Engineer: A phenylalanine on a loop stands out at this largely polar site on a copper-transporting P-type ATPase.

The target sequence is: MKKTYKIEVDCANCANLMEDAARKTPGVASATVNFMTQKMNVEFEEGQDPGQVMKAVLKACRKVEPDCEIEL

The starting nanobody is: QLQLVESGGGLVQPGGSLRLSCEASGFTDSDSLMYWYRQAPGKQRELVAFILRRGSTYYADSVKGRFTISRDNAKNTVYLQMNSLRPEDTAIYYCAKLGGSGGDVYDYWGKGTPVTVSS

Modelled complex:
Amino acid sequence: MKKTYKIEVDCANCANLMEDAARKTPGVASATVNFMTQKMNVEFEEGQDPGQVMKAVLKACRKVEPDCEIEL
Amino acid sequence: QLQLVESGGGLVQPGGSLRLSCEASGFTDSDSLMYWYRQAPGKQRELVAFILRRGSTYYADSVKGRFTISRDNAKNTVYLQMNSLRPEDTAIYYCAKLGGSGGDVYDYWGKGTPVTVSS
């Protein structure tokens, strides 16, 4: 299952760090972060609850970019 | 109904200035991301500038130092101040806004406002 989220991130390098953090989060099969469109695309592993996984993704992203936002 | 309405385009000589406006109506999130794009004849639509909810801005290299994006959240309006205009700035200028929430995000586009820079 794939979903697209609004994000806010201030720079392209910051977006790359968020993308890496999302990809490493358990329950995420793949992720992309696009700085120019301010979107995160996430593919979830089979049987995962997107809401719970995305809470973990946001937490992981904020460890690398404390000011980032993902609209859940 | 959700609507984006651009205004302020027109014909201007090289070196001139124009100020574009984009008024958003029907959206529940007045302070979300807003962008300006442009499309010249025979070219793909390209990003010009955007403004984040927190006020941070981004500009394409081709317009840096000449264009300024700004926002009036009380009026649900975003502006593009275009100075030192050049013939290559000739395009239809579009306002865009991200809508939706959770995992369901959509782009909304205005109808465009034409800008012609010519002597």
């Amino acid at each position: 299952m794939k979903k697209t989220y609004k994000i806010e991130v201030d720079c392209a390098n910051c977006a790359n760090l968020m993308e890496d953090a999302a990809r490493k989060t358990p329950g995420v099969a793949s992720a992309t972060v696009n700085f120019m469109t301010q979107k995160m695309n996430v593919e979830f592993e089979e049987g995962q609850d997107p809401g719970q996984v995305m809470k973990a993704v946001l937490k992981a992203c904020r460890k690398v970019e404390p000011d980032c936002e993902i609209e859940l | 109904q959700l609507q984006l309405v651009e205004s302020g385009g027109g014909l201007v000589q090289p070196g001139g200035s124009l100020r574009l406006s984009c008024e958003a109506s029907g959206f529940t999130d007045s302070d979300s991301l807003m962008y300006w794009y442009r499309q010249a004849p025979g070219k793909q639509r390209e990003l010009v500038a955007f403004i984040l909810r927190r006020g941070s801005t981004y500009y394409a290299d081709s317009v840096k130092g000449r264009f300024t994006i700004s926002r009036d959240n009380a009026k649900n309006t975003v502006y593009l101040q275009m100075n030192s205009l050049r013939p290559e700035d000739t395009a239809i200028y579009y306002c865009a806004k991200l809508g939706g929430s959770g995992g369901d995000v959509y782009d909304y586009w205005g109808k465009g406002t034409p800008v012609t820079v010519s002597s």

Analyst: All structures and binding effects here are computed, not measured. Numbering is sequential along each chain, not by an antibody scheme. Each candidate is built on, and compared with, the best design so far, called the reference.

Engineer: The binder's L52, in CDR2, rests against target Q38. Is L to E at position 52 likely to make the binder stickier?

Analyst: No, likely less sticky. No reliable pose emerges. A carboxylate may be unwelcome near the target's acidic E8 and D10.

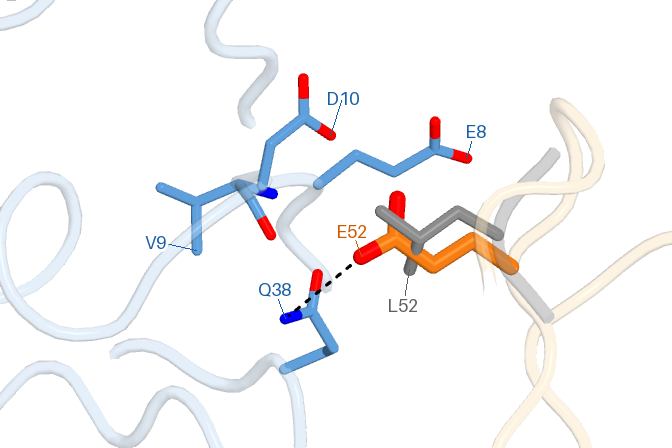
L to E at position 52, with the old side chain gray, the new orange, and target E8, D10 and Q38 blue. These views use one predicted model apiece and draw its polar contacts as dashes; a bond that most other predictions lack is treated as absent in the text.

Engineer: Binder R53 pairs with target E69 and hydrogen-bonds through its backbone to E8. How would you classify R to I at position 53, plus L to I at position 52, the Q38 contact?

Analyst: Predicted binding decreases, with no dependable pose. Lost charge or altered shape could be responsible.

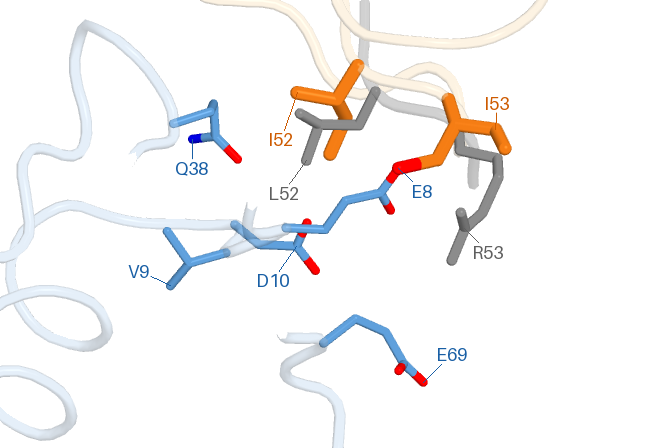
Isoleucines replacing L52 and R53, with target E8, Q38 and E69.

Engineer: In CDR3, L98 lies against target K6 and K39. Does binding rise after L to D at position 98?

Analyst: No, it is predicted to fall sharply, leaving the pose uncertain. Lysines have long hydrocarbon stems, and covering them may matter more than offering an opposite charge.

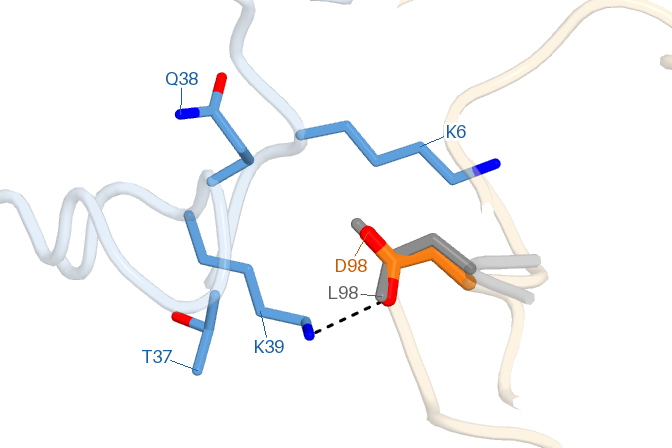
L to D at position 98, with target K6 and K39.

Engineer: Does R to L at position 53 alone, replacing target E69's partner, weaken the binder?

Analyst: Yes, it is predicted to be weaker, with no clear pose. Leucine cannot form the salt bridge, which probably explains the loss.

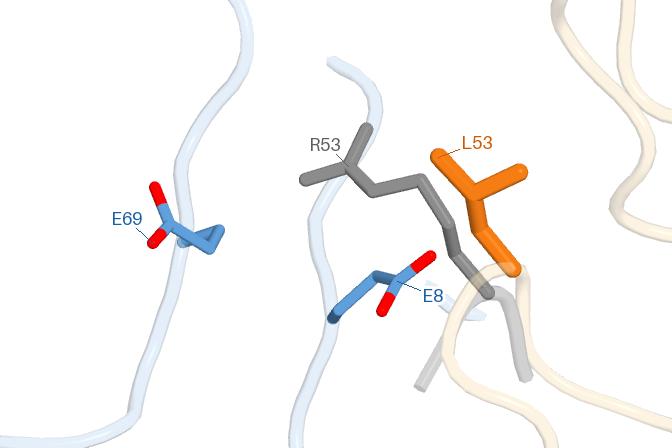
R to L at position 53, with target E8 and E69.

Engineer: Is L to Y at position 52, against target Q38, likely to make it stickier?

Analyst: No, likely less sticky. The placement is unresolved, but the ring may be too bulky here.

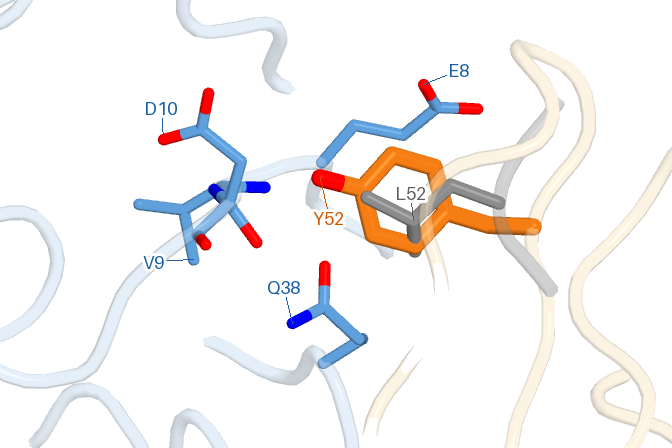
L to Y at position 52, with target E8, D10 and Q38.

Engineer: In CDR1, Y35 hydrogen-bonds to the backbone of target T37. Classify Y to F at position 35.

Analyst: Predicted binding increases greatly, and this becomes the reference. The ring now nestles against target T37 and Q38. Removing the hydroxyl may allow a fit worth more than the hydrogen bond.

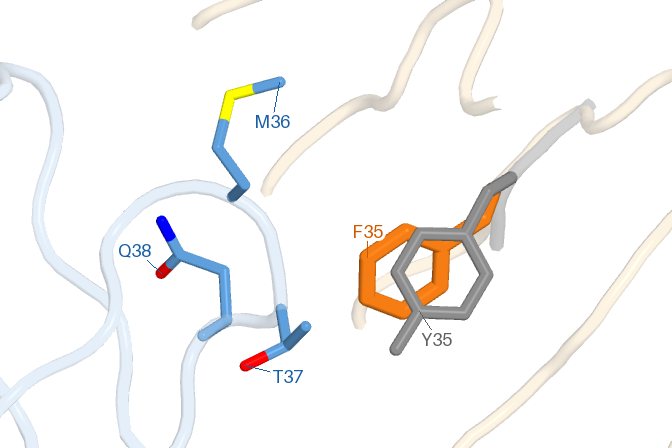
Y to F at position 35, with target T37 and Q38.

Engineer: That ring touches T37 and Q38, while CDR3's V105 covers target T4, Y5 and K6. Does binding rise with F to M at position 35 and V to D at position 105?

Analyst: No, it is expected to fall steeply, and no trustworthy pose appears. Either losing the ring or charging a nonpolar contact could be the cause.

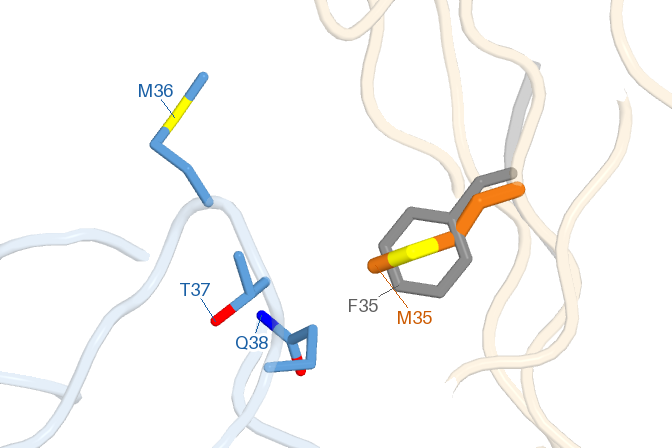
F to M at position 35, with target T37 and Q38.

Engineer: CDR3's G103 bonds backbone to backbone with target T4. Does G to V at position 103 weaken binding?

Analyst: Yes, it is predicted to be much weaker, with no settled pose. Glycine's small size and flexibility probably let the loop meet that target strand.

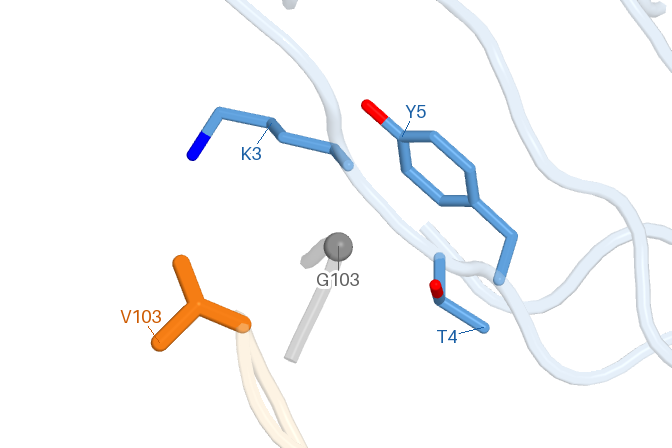
G to V at position 103, with target K3, T4 and Y5.

Engineer: Binder F35 sits on target T37 and Q38, and CDR3's S101 grazes target E71 and L72. Are F to W at position 35 and S to R at position 101 likely to make it stickier?

Analyst: No, likely less sticky. Tryptophan keeps the packing and adds a hydrogen bond to target M36's backbone, while arginine finds no steady partner. Binder R54 shifts its salt bridge from target D67 to D10. These contacts don't explain the decline.

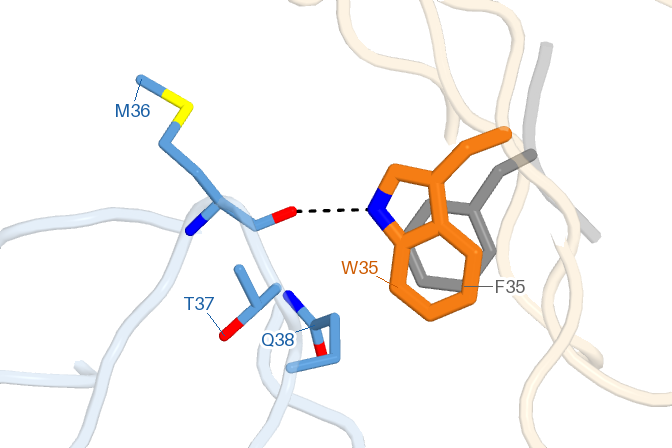
F to W at position 35, with target M36, T37 and Q38.

Engineer: Classify L to T at position 98, where leucine leans on target K6 and K39.

Analyst: Predicted binding increases, making this candidate the reference. T98 still touches K6 and adds a backbone hydrogen bond to it. Binder S32 also bonds to K6, although binder K97 brings a like charge close. A smaller, uncharged residue may let that target lysine settle in.

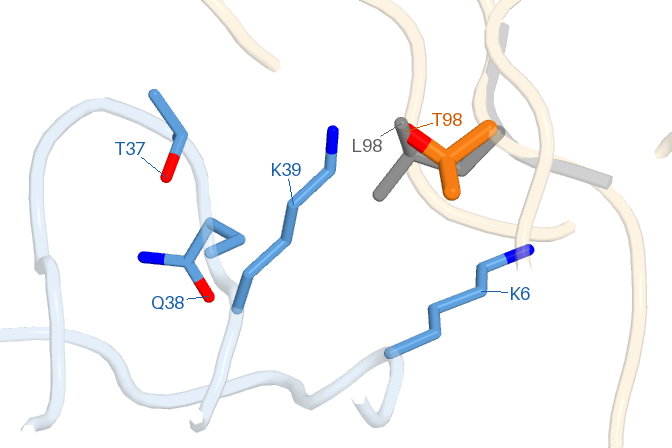
L to T at position 98, with target K6 and K39.

Engineer: CDR1's L33 touches target E8 and Q38, with a backbone hydrogen bond to E8, while CDR3's G99 has no lasting contact. Does binding rise after L to V at position 33 and G to L at position 99?

Analyst: Yes, predicted binding rises, and both mutations join the reference. V33 keeps the same contacts, L99 finds no steady one, and binder T98 now reaches target K39. The loops may sit better, but neither mutation can be credited alone.

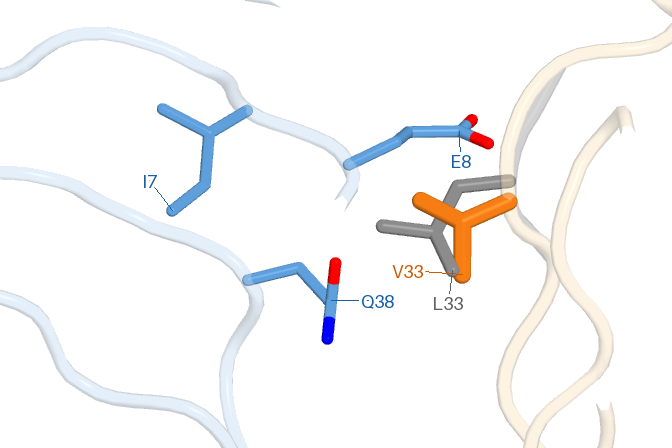
L to V at position 33, with target E8 and Q38.

Engineer: CDR2's F50 presses against the target's F35, M36 and Q38. Does F to W at position 50 weaken the binder?

Analyst: Yes, it is modelled as far weaker. W50 loses Q38, binder Y58 trades target M36 for D10, and binder S56 loses its bond to D10. The larger ring seems to displace its neighbours.

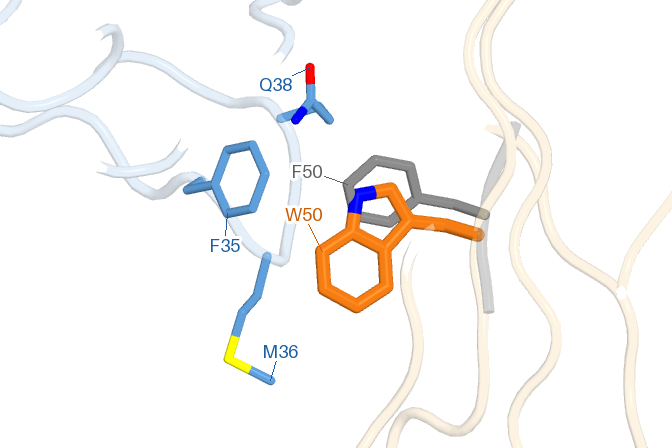
F to W at position 50, with target F35, M36 and Q38.

Engineer: Back at the binder's contact with target T37 and Q38, is F to L at position 35 likely to make it stickier?

Analyst: No, likely far less sticky. Leucine only brushes target M36, binder F50 loses M36, and binder R54 and S56 lose their bonds to target D10. The phenyl ring apparently fills space that leucine cannot.

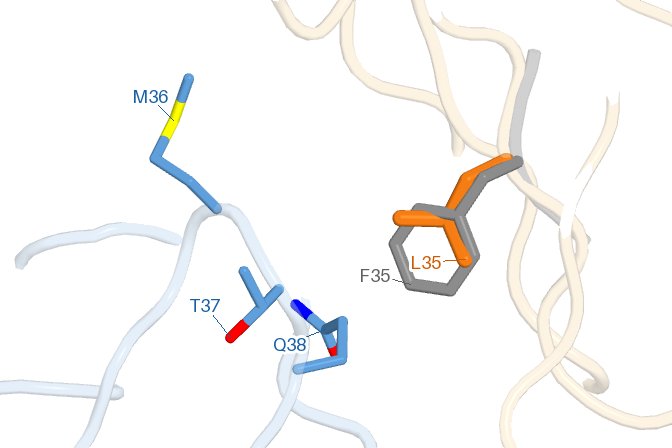
F to L at position 35, with target M36, T37 and Q38.

Engineer: In CDR2, L52 now touches target E8, D10 and Q38, and R54 forms salt bridges with D10 and D67. Classify L to S at position 52 with R to S at position 54.

Analyst: Predicted binding decreases greatly. Both serines hardly reach the target. Lost packing and charge pairing probably outweigh a new bridge from binder R53 to target E8, though each mutation's share is unknown.

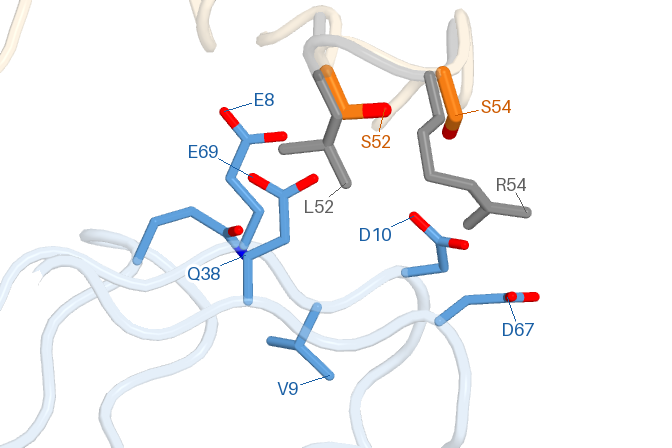
Serines replacing L52 and R54, with target E8, D10, Q38 and D67.

Engineer: Also in CDR2, R53 bonds to target E8 and E69, and Y58 covers target F35 and M36. Does binding rise after R to G at position 53 and Y to D at position 58?

Analyst: No, it is predicted to fall. G53 keeps the backbone bond to E8 but loses E69, and D58 retains only target F35. Binder D104's bridge to target K3 also goes. Either mutation could account for the drop.

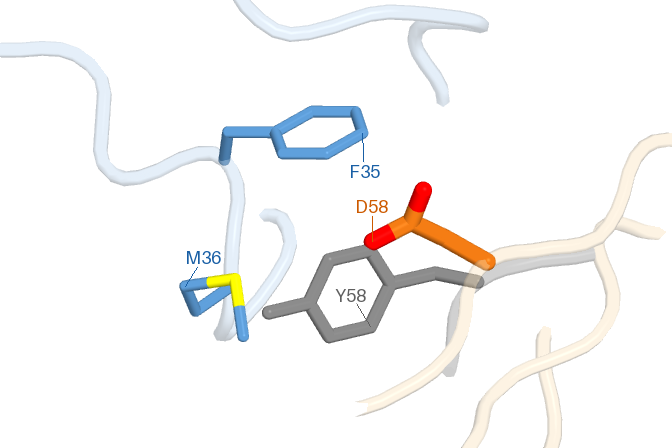
Y to D at position 58, with target F35 and M36.

Engineer: CDR1's S32 hydrogen-bonds to target K6. Does S to E at position 32 weaken binding?

Analyst: Yes, it is expected to be weaker. Glutamate forms a salt bridge with K6 but sits near target E71, while binder D29 loses its own bridge to K6 and binder V33 its bond to target E8. The mutation seems to swap one ion pair for another while adding repulsion.

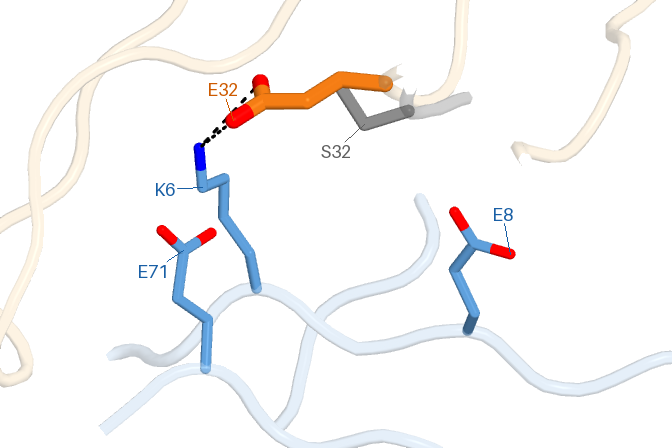
S to E at position 32, with target K6, E8 and E71.

Engineer: Which design comes out best?

Analyst: The one carrying L to V at position 33, Y to F at position 35, L to T at position 98 and G to L at position 99. It is predicted to bind far better than the start, with a confidently modelled interface.

Its sequence is: QLQLVESGGGLVQPGGSLRLSCEASGFTDSDSVMFWYRQAPGKQRELVAFILRRGSTYYADSVKGRFTISRDNAKNTVYLQMNSLRPEDTAIYYCAKTLGSGGDVYDYWGKGTPVTVSS

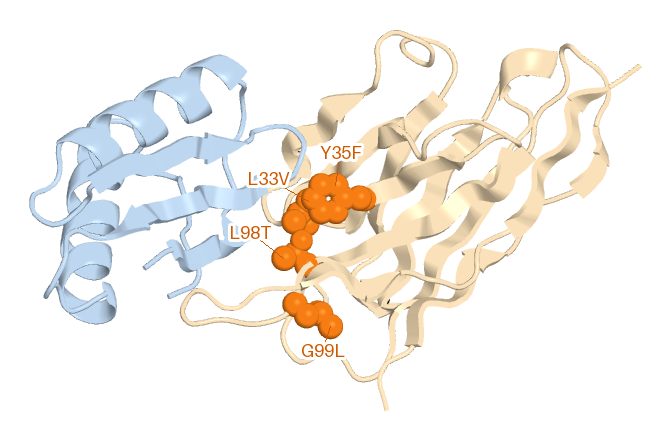
The final complex, with the target pale blue, the binder pale orange and the mutated side chains as orange spheres.

Engineer: What does this target want from a binder?

Analyst: The predictions favor well-fitted aromatic rings against the target's stretch from F35 to Q38: phenylalanine at binder positions 35 and 50, supported by Y58. For the acidic patch of E8, D10, D67 and E69, they favor binder L52 beside arginines at 53 and 54. Around target K6, they prefer small, neutral side chains, serine at 32 and threonine at 98. Binder G103 and V105 line the target strand at T4, and V33 and L99 are favored as a pair.

They disfavor extra bulk at binder positions 50, 52 and 103, removing the CDR2 arginines, and acids at 32, 52 or 98, even where a target lysine lies within reach.